# Remodeling a Nanobody Surface Against an MbcA/ParS/Xre Antitoxin Family Protein

The target is an MbcA/ParS/Xre antitoxin family protein from *Photobacterium leiognathi*.

Target sequence: MYMNIEYTQKNIRELGLDIFGDEVLFQKWLQTPIPALAGKTPNELCNTKDGRIQVWHVLSAIRYGDFS

Starting nanobody, the first running best: QVQLQQSGGGLVQAGGSLRLSCAASGRTERIVKVGWFRQAPGKEREFVGGILWASGGTTYADSVRGRFTISRDDAKATVYLQMNSLKPEDTAVYYCATLSFDLRSPSSLLRVIWGQGTQVTVSS

A model of the two together, with the target as the first chain:
Amino acid sequence: MYMNIEYTQKNIRELGLDIFGDEVLFQKWLQTPIPALAGKTPNELCNTKDGRIQVWHVLSAIRYGDFS
Amino acid sequence: QVQLQQSGGGLVQAGGSLRLSCAASGRTERIVKVGWFRQAPGKEREFVGGILWASGGTTYADSVRGRFTISRDDAKATVYLQMNSLKPEDTAVYYCATLSFDLRSPSSLLRVIWGQGTQVTVSS
């Protein structure tokens, strides 16, 4: 089983909506330069598999992390 | 624009239970996650657990898993920490904190706001 299924745009959207609960807030987050992404936006990174992996890790840190 | 008011806490014997409350007010629609932390004298603040505001998904530190439960009352915008099977090593000041959107600052989109803390003392 390949990691591609876990890092799809659909799976990122599902995780993001689970975290933020609001389409407007999720879209705002997707459009905001994020320091953990070297100042890039999640939207621009989601166009490649490697970018989606980075976005997934940021979302996972929010979902499961300790605010750090 | 989110304010937190903690309540609960106090003195309890080992094996006992307590429930802490964290009531949020203000722009609560912007809250993403509520976390519980604790700090014992002479130690660094440590994460206890958290709850996603929207979905209710929870996460717990290993030291409290199975003994502590986090829940939310949507109508009261209040998060609870139910602490069961308390041990003397659970003695600490407990803090709730929110991770929430700050839409006024593009460079600090998510902001942490801390509650005032409440003492929990577990005697042997």

Every structure and every binding outcome described here was computed by a model; none was measured in a laboratory. Residues are numbered sequentially along each chain, not by an antibody numbering scheme.

## Trial 1: T98D

The first edit, T98D, replaced a small, neutral residue in CDR3 with an acidic one. It ranked far worse than the starting design, which stayed the running best. T98 had made only marginal contact with the target's F67. With D98, the model no longer settled on a trustworthy arrangement of the two proteins, so no new contacts can be read. One plausible reason is that a negative charge was poorly suited to a place beside a greasy aromatic ring.

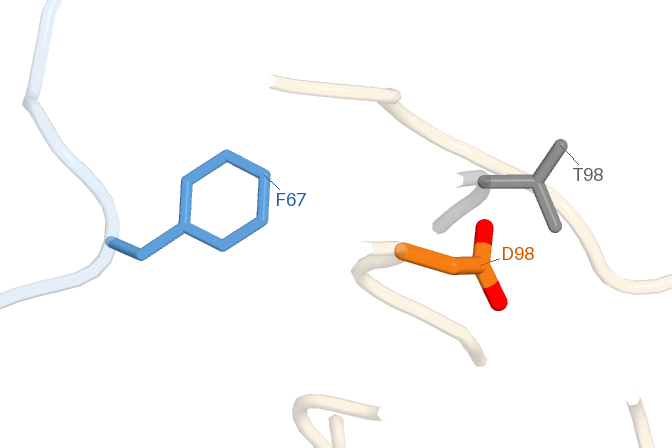
T98D in CDR3, with the old side chain in gray, the new one in orange and the target's F67 in blue. In every panel, a dashed line is a polar contact in that particular model; a bond that most other predictions lack is treated as absent in the text.

## Trial 2: F101M and R104S

Two CDR3 edits were made together: F101M and R104S. The pair was predicted to bind better and became the running best. F101 had lain against the target's F20, L25 and W29. M101 kept all three neighbors and added K28. Neither R104 nor S104 held a steady contact with the target, though the binder's L110 now reached I62. Methionine is greasy, like phenylalanine, but more flexible, which may have helped it fit among these side chains. Because the edits arrived together, the gain can't be assigned to either one.

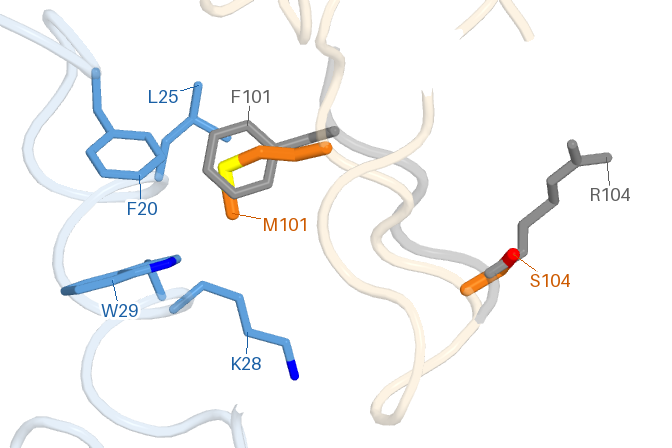
F101M and R104S in CDR3, with the target's F20, L25, K28 and W29.

## Trial 3: E29F and S108G

The next pair joined E29F in CDR1 to S108G in CDR3. It too ranked better than the running best and was carried forward. E29 had brushed the target's L25, while F29 found no lasting partner. S108 had also lacked one, but G108 formed a hydrogen bond from its backbone to T32. Elsewhere, the backbones of L103 and S105 gained hydrogen bonds to K28, and R30 settled against L25. Some contacts went the other way: L52 left D18, and L109 left W29. The new backbone bonds may have outweighed those losses, but the trial doesn't show which edit mattered.

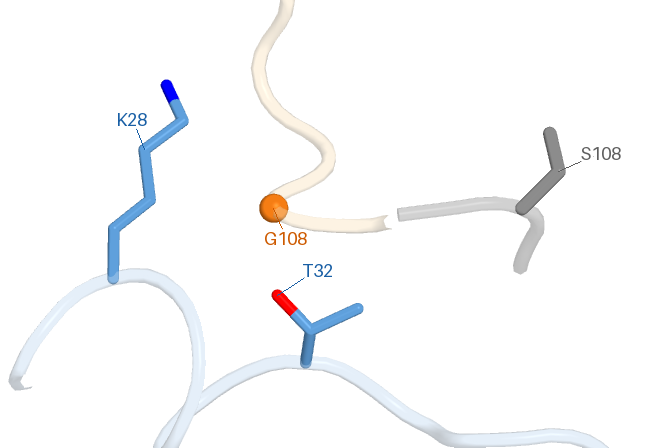
S108G in CDR3, with the old binder laid onto the new pose and the target's K28 and T32 shown.

## Trial 4: G35W

G35W put the largest natural side chain where CDR1 had none. The edit was predicted to be harmful, and the running best was kept. G35 had only grazed the target's F67. W35 made far more of the site, lying against D66 and F67 and hydrogen bonding through its side chain to the backbone of G65. Yet K33 and L99 both lost their contact with F67. The likely explanation is size: the bulky ring seems to have claimed space that neighboring residues had been using.

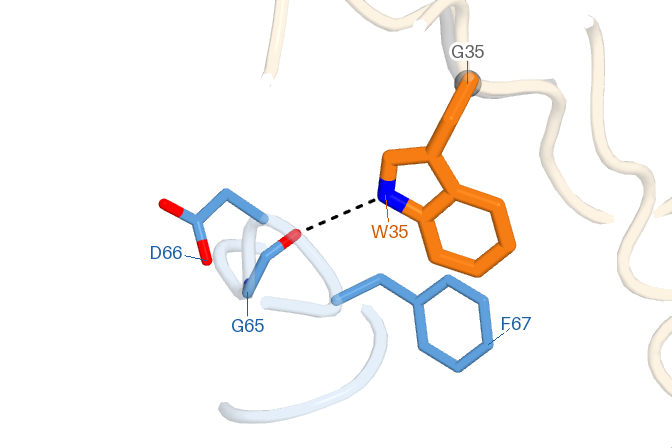
G35W in CDR1, with the target's G65, D66 and F67.

## Trial 5: K33G and G57S

Here K33G in CDR1 was paired with G57S in CDR2. The double edit ranked worse and was set aside. The side chain of K33 had hydrogen bonded to the backbone of the target's I62, R63 and G65 while also resting on F67. G33 could do none of this and kept only a glancing touch on F67. At position 57, both glycine and serine merely skimmed R63. Losing the long, charged lysine side chain is a reasonable explanation, although the accompanying G57S prevents a firm verdict.

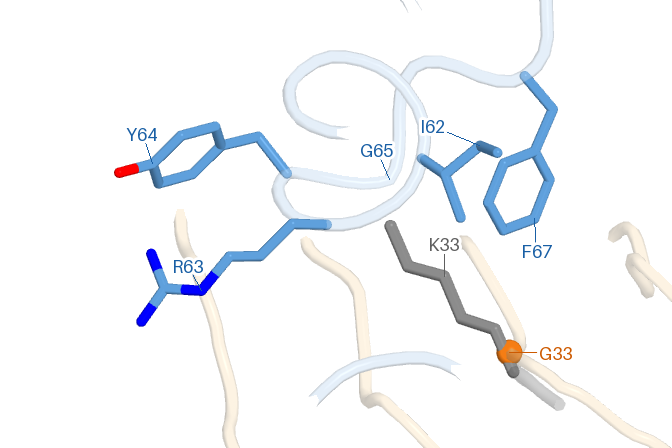
K33G in CDR1, with the target's I62, R63, Y64, G65 and F67.

## Trial 6: L52D

L52D exchanged a greasy CDR2 residue for an acidic one. The result ranked far worse, leaving the running best in place. L52 had been resting against the target's R63. Although an aspartate might be expected to attract that positively charged arginine, the model gave no dependable pose for D52, so no such pairing can be claimed. The contacts therefore don't explain the drop directly. It may reflect the cost of placing a charged group where a greasy one had fitted.

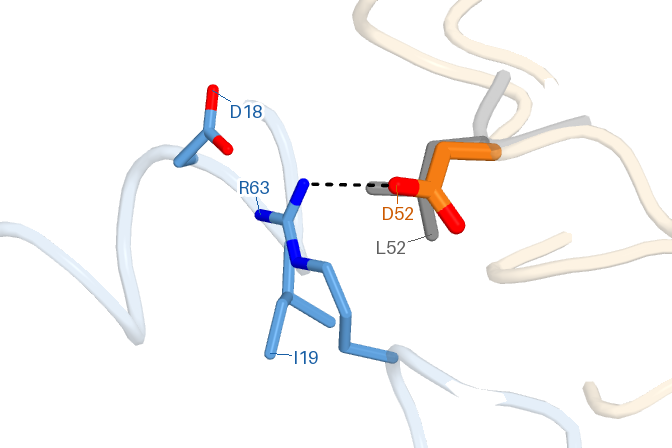
L52D in CDR2, with the target's D18, I19 and R63.

## Trial 7: L52N and L109S

Position 52 was edited again, this time as L52N, together with L109S in CDR3. The combination was predicted to bind worse than the running best, which remained unchanged. N52 stayed against the target's R63 and even gained a side-chain hydrogen bond to its backbone. L109, however, had covered T32 and I34, and S109 only grazed T32. The loss of greasy surface at both positions probably cost more than the new hydrogen bond returned, but the two effects can't be separated.

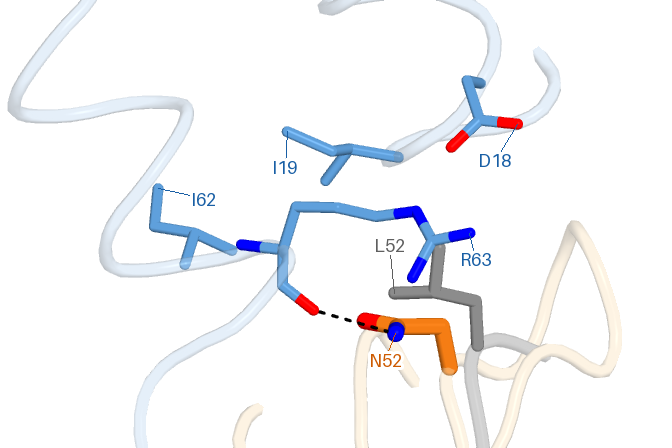
L52N in CDR2, with the target's D18, I19, I62 and R63.

## Trial 8: K33Y and A97R

This trial combined K33Y in CDR1 with A97R in CDR3. Together they ranked worse, and neither was retained. Y33 lay against the target's I62, R63 and G65, but its side chain hydrogen bonded only to the backbone of R63, where K33 had also reached the backbones of I62 and G65. A97 had sat on F67; R97 moved its attention to G65, bonding to the backbone there. The binder's F37 and F47 also lost contacts, with F67 and D66 respectively. Tyrosine may simply have been a poorer source of polar contacts than lysine, though the larger, charged R97 could equally have contributed.

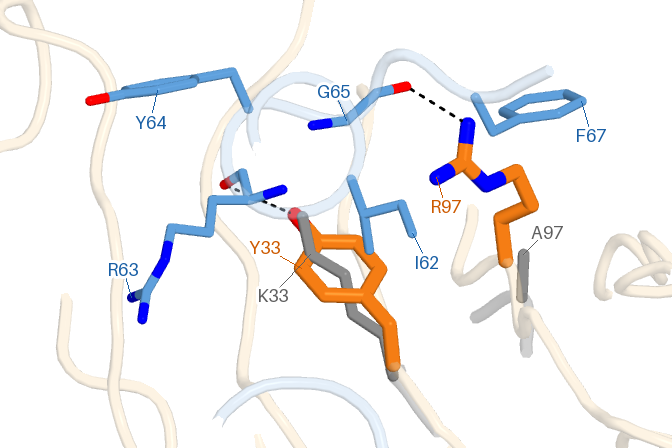
K33Y in CDR1 and A97R in CDR3, with the target's I62, R63, Y64, G65 and F67.

## Trial 9: V32F and S105H

V32F in CDR1 was tested alongside S105H in CDR3. The pair was predicted to be harmful, so the running best stood. V32 had nestled against the target's I19 and F20; F32 kept F20, left I19 and reached L25. At the same time, M101 lost both F20 and L25. H105 preserved the backbone hydrogen bond to K28 that S105 had made, but the one from L103 disappeared. A likely cause is crowding, with the larger F32 ring displacing M101, although S105H can't be ruled out.

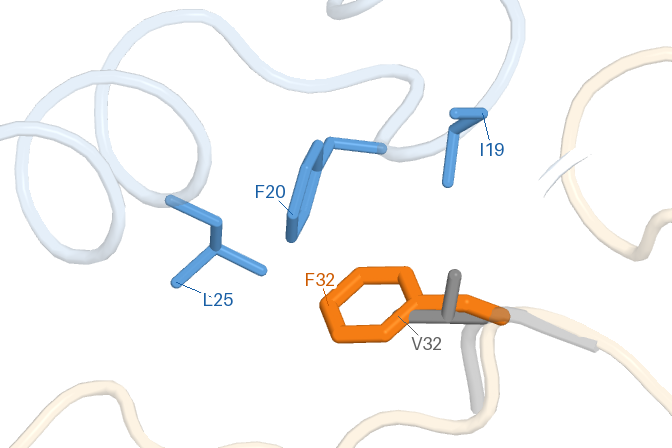
V32F in CDR1, with the target's I19, F20 and L25.

## Trial 10: V32Y

V32Y tested another aromatic residue at the same CDR1 position, now alone. It ranked far worse than the running best and was dropped. Y32 remained against the target's F20 but lost I19, and the backbone hydrogen bond from L103 to K28 vanished as well. This single edit strengthens the case against a large ring here: compact, greasy valine appears to have suited the spot better.

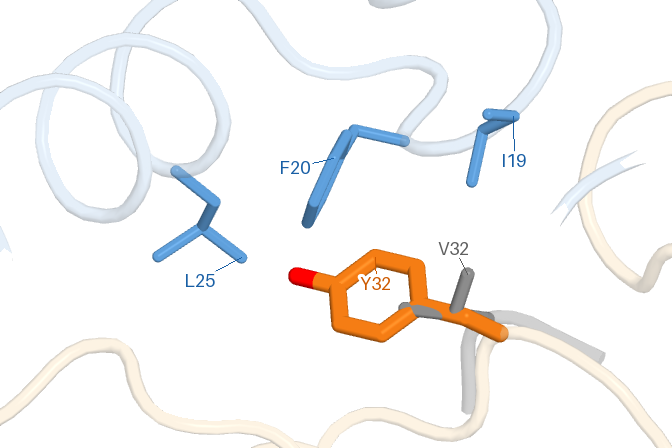
V32Y in CDR1, with the target's I19, F20 and L25.

## Trial 11: R30G

R30G removed a long, charged side chain from CDR1. The edited design ranked better and became the running best. R30 had leaned on the target's L25, whereas G30 hardly met it. Its neighbor F29, previously without a steady partner, now lay against both D22 and L25, and L52 regained D18. The simplest inference is that clearing away the bulky arginine made room for F29. Since R30G was the only edit, the predicted improvement belongs to it, at least in this background.

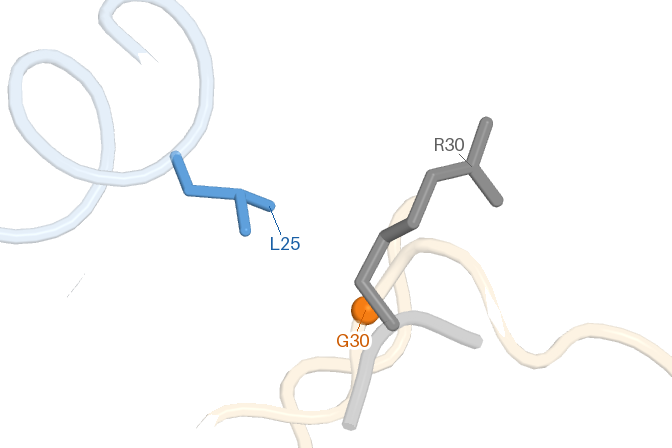
R30G in CDR1, with the target's L25.

## Trial 12: S55G

S55G trimmed a small polar side chain from CDR2. It was predicted to be harmless, ranking about level with the running best, which was not replaced. S55 had hydrogen bonded to the target's D18, both to its side chain and to its backbone. G55 lost those bonds and kept only a slight touch. The contacts alone would have suggested a penalty, so they don't explain the result; perhaps these bonds added little overall.

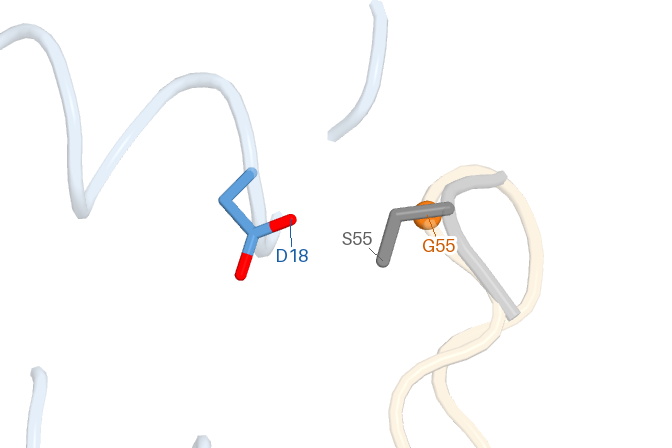
S55G in CDR2, with the target's D18.

## Trial 13: L110K

L110K replaced a greasy CDR3 residue with a charged one. It ranked worse, and L110 was kept. That leucine had rested against the target's F20 and I62. K110 gave up both and instead hydrogen bonded through its side chain to the backbone of S68, at the end of the target chain. Elsewhere, F29 lost D22 and F37 lost D66, while S55 and L103 gained contacts. One polar bond was probably a poor exchange for greasy contact with F20 and I62.

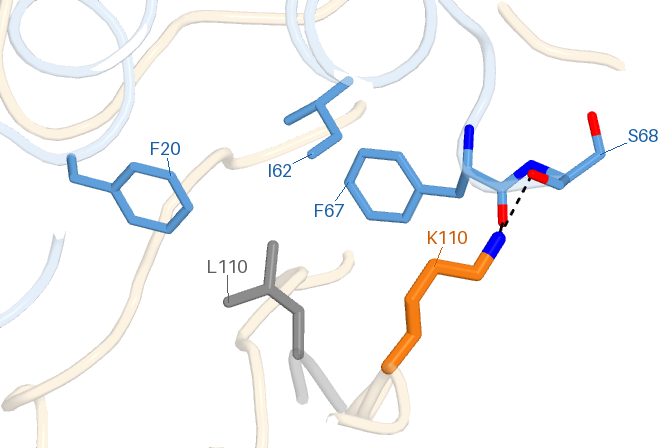
L110K in CDR3, with the target's F20, I62, F67 and S68.

## Trial 14: G35F

G35F returned to the CDR1 glycine with a smaller ring than tryptophan. Again the edit was predicted to bind worse, and the running best held. F35 lay against the target's D66 and F67, but K33 lost F67, F37 lost D66, and T59 lost its hydrogen bond to R63. As with G35W, added contact at position 35 came with losses nearby, consistent with too little room for a large side chain.

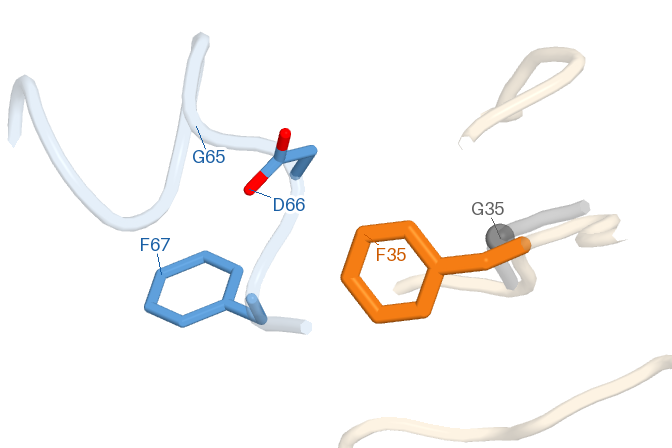
G35F in CDR1, with the target's G65, D66 and F67.

## Trial 15: G57V and D102N

G57V in CDR2 and D102N in CDR3 were introduced together. The pair ranked worse and was not adopted. Neither position changed its own contacts much: G57 and V57 both skimmed the target's R63, and D102 and N102 both skimmed K28. The visible losses lay elsewhere in CDR2, where L52 left D18, A54 left G21, and S55 lost its hydrogen bond to the side chain of D18. Added bulk at position 57 may have disturbed that loop, but D102N leaves the cause open.

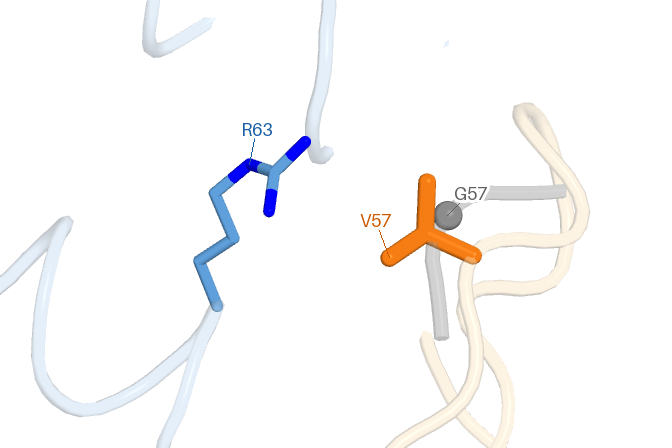
G57V in CDR2, with the target's R63.

## Trial 16: T98Y

T98Y placed a large aromatic residue at the CDR3 position first edited as T98D. It ranked worse than the running best, so T98 remained. Both T98 and Y98 made only slight contact with the target's F67, and no other contact change accounts for the drop. Tyrosine's size may have been a burden without a matching gain.

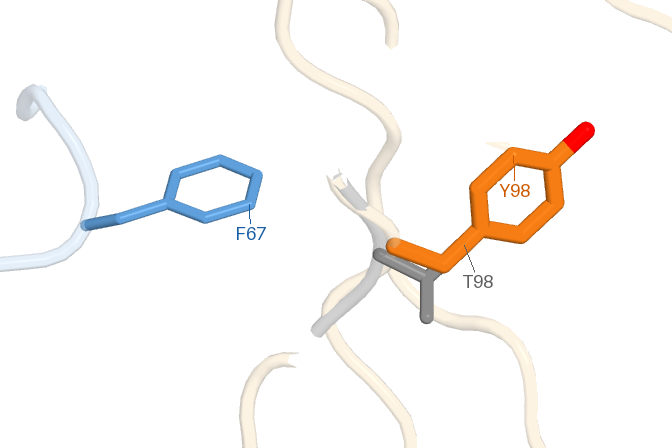
T98Y in CDR3, with the target's F67.

## The final design

The overall best was the design reached with R30G, which also carried E29F, F101M, R104S and S108G. It ranked far better than the starting nanobody, and its predicted interface was a confident one.

Final nanobody: QVQLQQSGGGLVQAGGSLRLSCAASGRTFGIVKVGWFRQAPGKEREFVGGILWASGGTTYADSVRGRFTISRDDAKATVYLQMNSLKPEDTAVYYCATLSMDLSSPSGLLRVIWGQGTQVTVSS

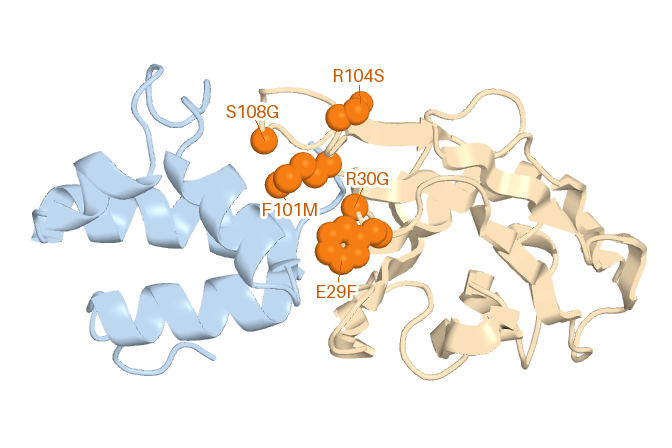
The whole final complex, with the target in pale blue, the binder in pale orange and the side chains that differ from the start as orange spheres.

## What this target wants from a binder

The predictions favor a greasy CDR3 surface against the target's helices. M101 covers F20, L25, K28 and W29, L110 covers F20 and I62, and L109 covers T32 and I34. Charge at 110 was unfavorable; polarity at 109 was tested only alongside another edit. Backbone hydrogen bonds from L103 and S105 to K28, and from G108 to T32, complete this side.

In CDR1, position 32 favors compact, greasy valine over large rings. Position 33 appears to favor lysine, whose side chain bonds to the target's backbone at I62, R63 and G65, though both replacements came with a second edit. Glycine is favored at 30, where it lets F29 meet D22 and L25, and at 35, where both large rings fared worse.

In CDR2, position 52 favors a greasy side chain near D18, I19 and R63: aspartate fared far worse, and asparagine did worse in company with L109S. S55 seems replaceable by glycine despite its bonds to D18. Position 57 is less certain, since neither of its edits was tested alone.

Around F67, the predictions favor small, neutral T98 over either acid or a large ring. The broader caution is that a new contact is not automatically an improvement: tryptophan at 35, asparagine at 52 and lysine at 110 all gained hydrogen bonds in designs that ranked worse.